The starting design was a 63-residue minibinder that laid two helices against a gamma-glutamylcyclotransferase from unclassified Zobellviridae. Its poses and binding, like those of every mutant, were judged from computed structures rather than measured.

Target sequence: MHKLIAVYGSLREGLHNHCVLNGAEKVGNTIIKGWDMFSLGGFPYVLKGEGDVVIEVYKVDNSDTLEDLDCLEGYPTFYDRVDDLDTEFGKASMYFMHNHYTVGNPAVESGDWFDYTTNGGR

Starting binder: MSERERRREAIKEIEAIAREIREIFAEVMKQIDNSEDRERFRRVFRAIQYLLSELLERVMEQQ

In silico complex, binder last:
Amino acid sequence: MHKLIAVYGSLREGLHNHCVLNGAEKVGNTIIKGWDMFSLGGFPYVLKGEGDVVIEVYKVDNSDTLEDLDCLEGYPTFYDRVDDLDTEFGKASMYFMHNHYTVGNPAVESGDWFDYTTNGGR
Amino acid sequence: MSERERRREAIKEIEAIAREIREIFAEVMKQIDNSEDRERFRRVFRAIQYLLSELLERVMEQQ
Repeated sequence: MHKLIAVYGSLREGLHNHCVLNGAEKVGNTIIKGWDMFSLGGFPYVLKGEGDVVIEVYKVDNSDTLEDLDCLEGYPTFYDRVDDLDTEFGKASMYFMHNHYTVGNPAVESGDWFDYTTNGGR
Repeated sequence: MSERERRREAIKEIEAIAREIREIFAEVMKQIDNSEDRERFRRVFRAIQYLLSELLERVMEQQ
């Protein structure tokens, strides 16, 4: 009936694309292991790796919202989606880079996009 | 400028366009209330992203 969506980038609370979640209930914040985060400037992406990523989890039960998320994330072309991500809140879906097509993007070593953008950028 | 350098710049341009289209999607969808129109725009955006993805892969395969 609903899908848990893990977000780590521009969809996070307080960031510019959060509204795409269309008022979905925030379940909580947590940290996942096994992913590395990188910056594209206005967006981050994650790749399978050895790092930590700060996520927020949302309960999404609206099919239009799920379609909007797929479109925003460029799924399934530029980004892929894992649908069985283990979190303390249950199994969640998370978008990640399907194909990396540039080299030299800056790492976000903390794995925390909110902190990276509010501390480093303004 | 070498052919390899020219292809690298093309890849960067394609990636920049793909990112910009994602931002435009978010902004446009904020302004559309009608569900048929929202669905129509989703289809267009998906098609554009698919074509850009195919183009990028072809350019990358030439390197």

The first helix ran past target L40, F43, E73 and H16. The second faced the acidic target residues D64, E67 and D68 at one end, and T77, F78 and Y101 at the other.

The first mutant combined E15→L and Q49→I. Binder E15 had touched target Y101 and hydrogen-bonded to the T102 backbone, while Q49 had lain against target F78. The pair was predicted to enhance affinity and became the running best. L15 met target L40, and I49 met G74 and F78. Nonpolar side chains probably suited these surroundings, although neither edit could be credited alone.

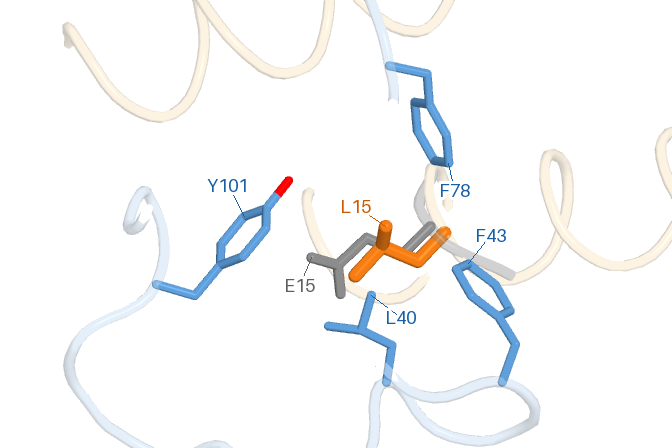
E15→L near target L40, F43, F78 and Y101, with the old side chain gray, the new one orange and target residues blue. In every panel, a dashed line is a polar contact in that particular model; the text counts only contacts that most of the models share.

A26→R and R42→G followed. Binder A26 had rested on target N17, and R42 had formed salt bridges with D64, E67 and D68. Against the running best, predicted binding was judged far worse. No reliable pose emerged. Lost charge pairing, a helix loosened by glycine or crowding at position 26 could each have contributed.

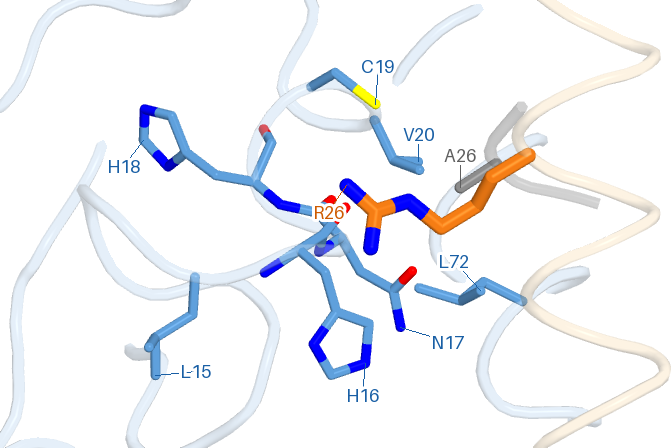
A26→R, laid onto the earlier pose, near target H16, N17, C19 and V20.

A18→F enlarged a binder residue that had touched only target F78. This mutant was predicted to bind more tightly and was carried forward. The ring reached target F43, E73, F78 and Y79, apparently filling an aromatic-lined space that alanine had left open.

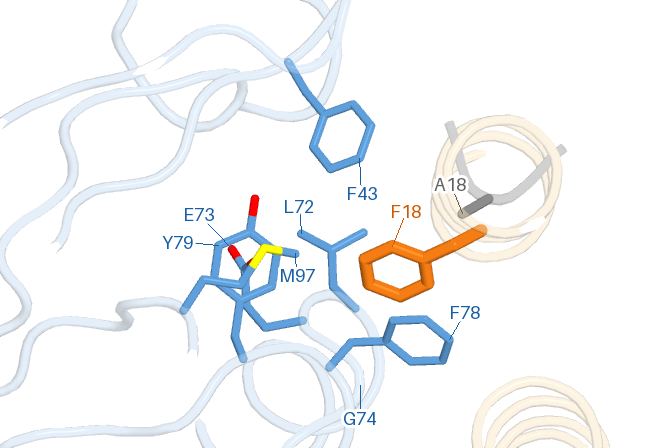
A18→F among target F43, E73, F78 and Y79.

R42→Y replaced the binder arginine that bridged target D64 and D68, hydrogen-bonded to the D64 backbone and leaned on E67 and C71. With it in place, the binder was expected to bind far worse. The complex could not be modelled with confidence, presumably because a neutral ring could not replace a positive charge among carboxylates.

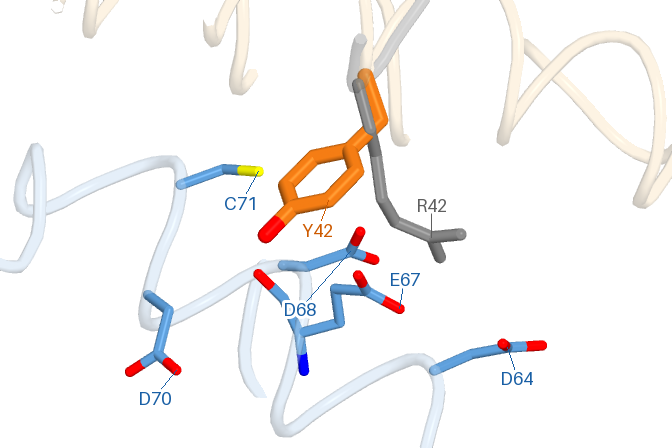
R42→Y, laid onto the earlier pose, beside target D64, E67, D68 and C71.

The next mutant paired F18→L with R42→L, altering the binder ring beside target F43 and F78 and the arginine at the acidic patch. The modelled effect was a large reduction in affinity. No dependable pose was found. Losing the charge may have sufficed, as with tyrosine, so leucine at position 18 could not be judged separately.

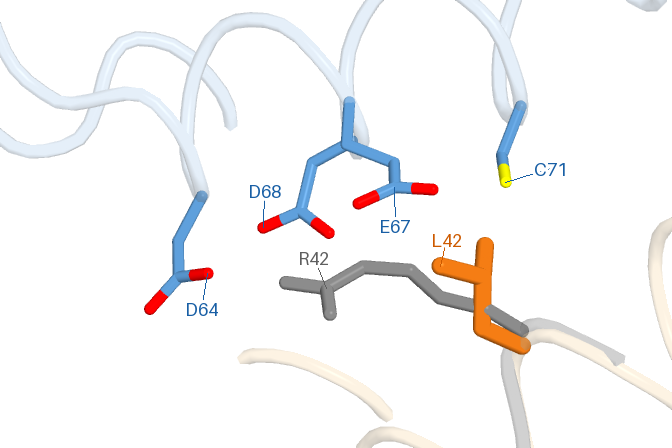
R42→L, laid onto the earlier pose, facing target D64, E67, D68 and C71.

F18→M was then combined with R22→K. Binder F18 had occupied the target's aromatic cluster, and R22 had bonded to target E73 and the L72 backbone. Computed binding was judged far poorer than that of the running best. The binder's placement was uncertain. Methionine lacks a ring face and lysine offers fewer hydrogen-bond donors than arginine, so either might have mattered.

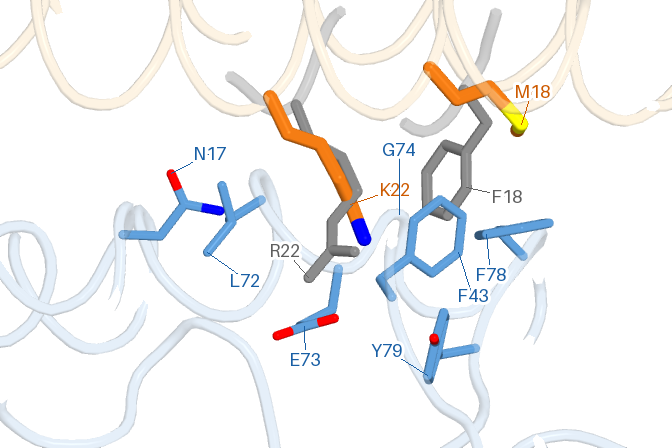
R22→K and F18→M near target F43, L72, E73 and F78.

F18→Y and R42→K made conservative changes to the binder's contacts with target F43 and F78 and with D64 and D68. The mutant was predicted to bind much more loosely. It yielded no trustworthy pose despite retaining both ring and charge. The added hydroxyl may have fitted poorly, or the acidic patch may have needed arginine's broad guanidinium group.

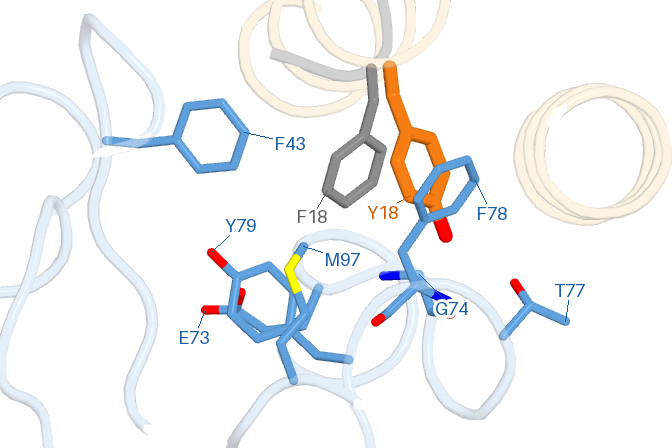
F18→Y, laid onto the earlier pose, among target F43, E73, F78 and Y79.

F18→M returned alongside S53→N, at a binder serine that had touched target T77 and F78. With these edits, the binder was expected to bind far less well. M18 kept target F43 and F78 but lost E73 and Y79, and N53 lost T77. Poorer packing around F78 was a likely cause, though the blame could not be divided.

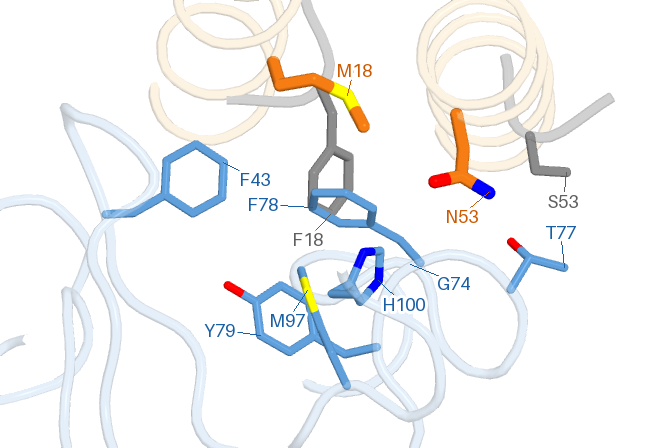
F18→M and S53→N around target F43, T77, F78 and Y79.

L15→Y and S53→L came next. In the running best, binder L15 had touched target F78, and S53 both T77 and F78. The combination was predicted to raise affinity and became the new running best. Y15 spanned target L40 and F78, while L53 added Y101 to the serine's partners. Binder E57 also gained contact with target H100 and a hydrogen bond to Y101. Together, the larger side chains seemed to cover this aromatic surface more fully.

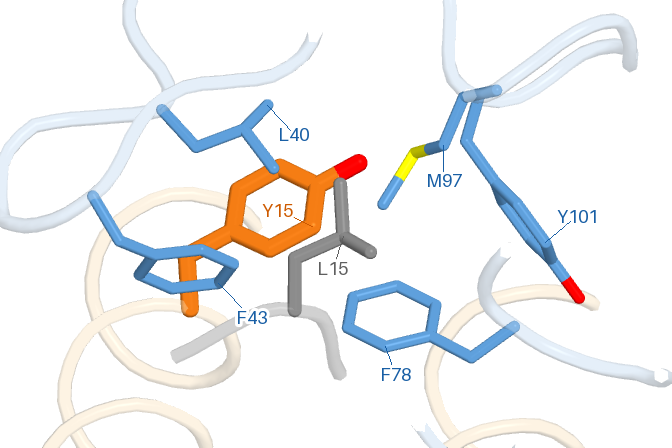
L15→Y beside target L40, F43, F78 and Y101.

F25→M changed a binder ring lying across target D68, C71 and L72. Its modelled binding was judged worse than that of the running best. Methionine kept C71 and L72 but lost D68. Binder S35 gained a hydrogen bond to target D64, but R38 lost its salt bridge there and F45 left C71 and L72. The ring may therefore have supported its neighbours' contacts too.

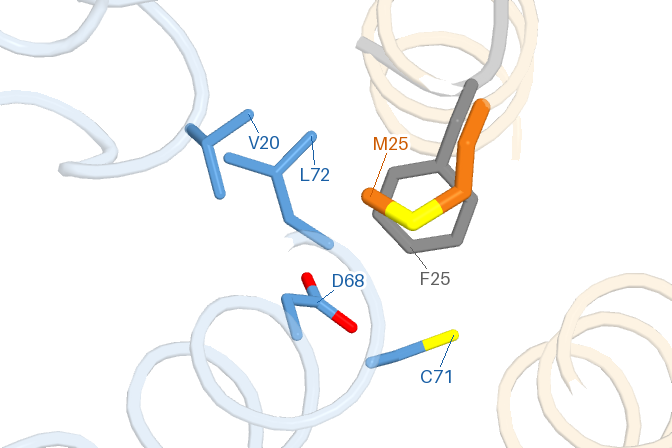
F25→M against target V20, D68, C71 and L72.

E39→Q and R42→L were made together. Binder E39 had sat close to the like-charged target E67, and R42 had bridged D64, E67 and D68. The mutant was predicted to bind far more weakly. No convincing pose resulted, suggesting that any relief of repulsion could not offset the missing arginine.

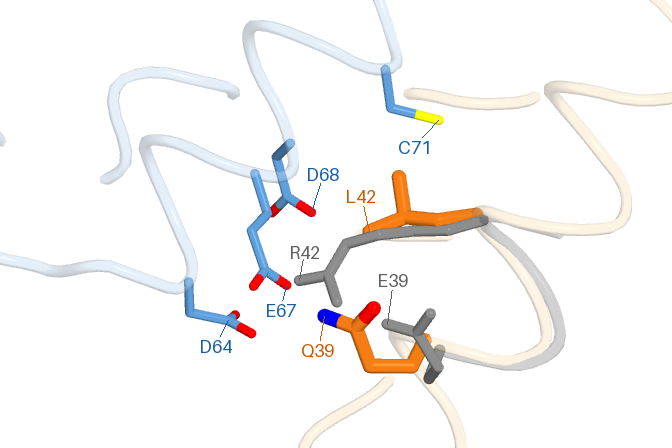
R42→L and E39→Q, laid onto the earlier pose, near target D64, E67, D68 and C71.

Another mutant carried E23→R and E57→L. Binder E23 had touched target H16, while E57 had contacted H100 and hydrogen-bonded to Y101. With both in place, much poorer binding was expected. R23 still touched H16, but L57 kept only a nonpolar contact with Y101, and binder Y15 lost target F78. The missing hydrogen bond offered one plausible explanation.

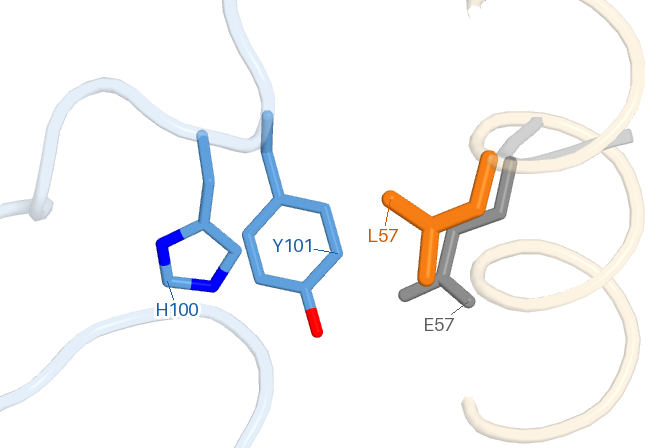
E57→L beside target H100 and Y101.

E23→R, at the contact with target H16, was also paired with L53→M, where binder leucine had met target T77, F78 and Y101. The change was predicted to be roughly neutral for affinity and was not retained. Both new residues kept their predecessors' partners, with small shifts elsewhere. This suggested that E57→L had been the costlier edit in the preceding mutant.

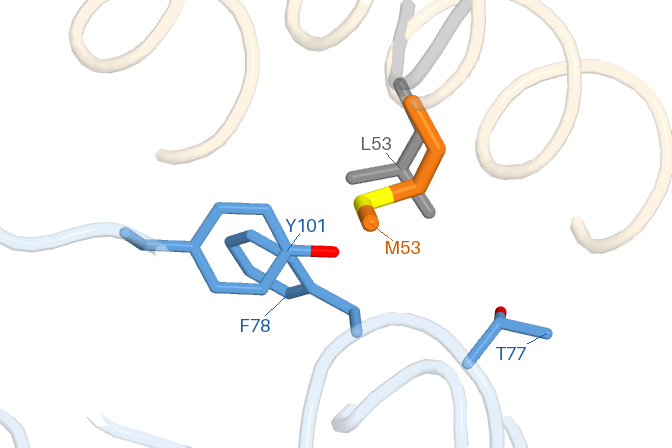
L53→M against target T77, F78 and Y101.

L56→V and E57→Q altered adjacent binder residues that had both touched target Y101, with E57 also reaching H100. Predicted binding was judged far below the running best. No pose could be assigned reliably. Valine is shorter and less favorable in helices, and glutamine lacks glutamate's charge, so either could have loosened this end of the interface.

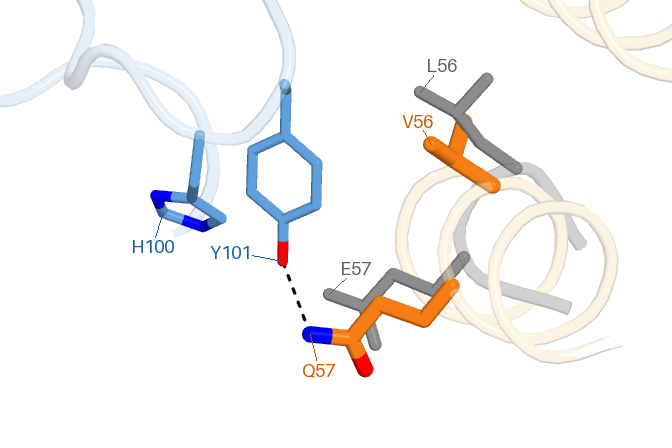
E57→Q and L56→V near target H100 and Y101.

Y15→I and A26→P changed the binder residues lying against target L40 and F78 and against N17, respectively. The mutant was modelled as binding far less tightly. I15 retained only L40, P26 met target C19 and V20 instead of N17, and binder R42 lost its hydrogen bond to the target backbone. Proline may have distorted the first helix, compounding the loss of the ring.

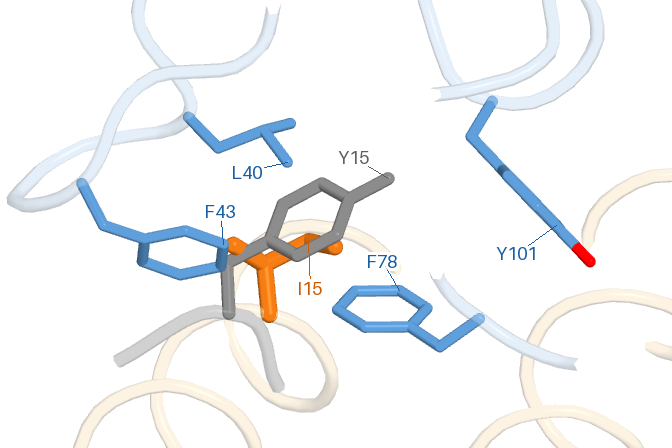
Y15→I near target L40, F43, F78 and Y101.

E23→D shortened the binder side chain beside target H16. With this edit, the binder was expected to bind worse. D23 kept H16 and gained a hydrogen bond to target N17, yet binder F45, L53 and E57 lost contact with target L72, Y101 and H100, respectively. The local contacts did not explain the result, although aspartate's lower helix propensity might have contributed.

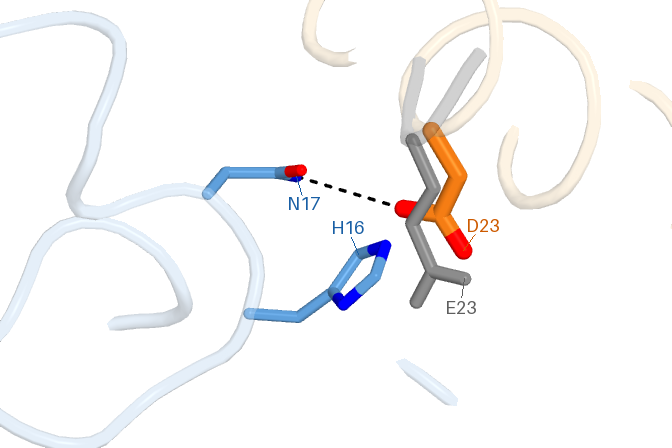
E23→D beside target H16 and N17.

A26→S and E39→Q changed the binder alanine resting on target N17 and the glutamate near target E67. Predicted affinity was essentially unchanged, and the running best stood. S26 hydrogen-bonded to N17 and Q39 to E67. Such bonds may merely have replaced bonds to water.

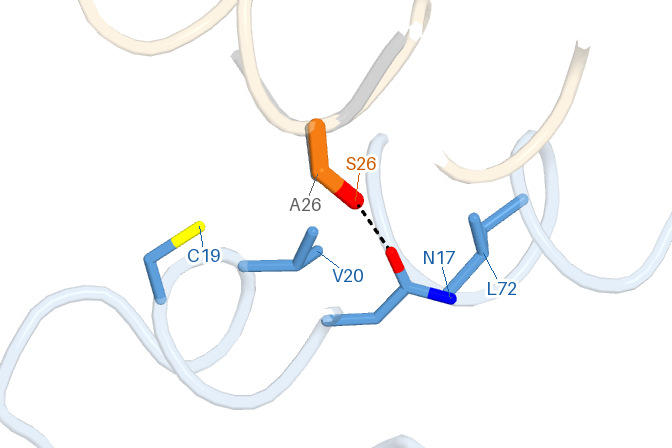
A26→S near target N17, C19, V20 and L72.

The best design overall was the one reached with L15→Y and S53→L. It differed from the start by E15→Y, A18→F, Q49→I and S53→L, had a confidently modelled interface, and was predicted to bind far better.

Final binder: MSERERRREAIKEIYAIFREIREIFAEVMKQIDNSEDRERFRRVFRAIIYLLLELLERVMEQQ

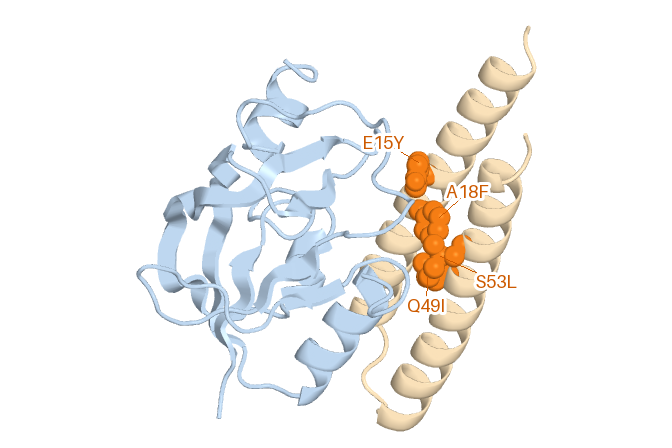
The final complex, with the target pale blue, the binder pale orange and side chains that differ from the start shown as orange spheres.

The predictions favored a binder that covered target L40, F43, F78 and Y101 with large, mostly nonpolar side chains: tyrosine at binder position 15, phenylalanine at 18, and leucine or perhaps methionine at 53. I49 was carried along but made no contact in the final model. Phenylalanine at 25 suited target C71 and L72, and arginine at 42 suited the acidic patch of D64, E67 and D68; every mutant lacking that arginine lost a reliable pose. Paired edits gave weaker support for keeping binder R22 at target E73, L56 and E57 at target Y101, and a small residue at 26. The predictions argued against replacing binder F18, F25 or R42, shortening E23, or putting proline in the first helix, and showed no gain simply from adding hydrogen bonds.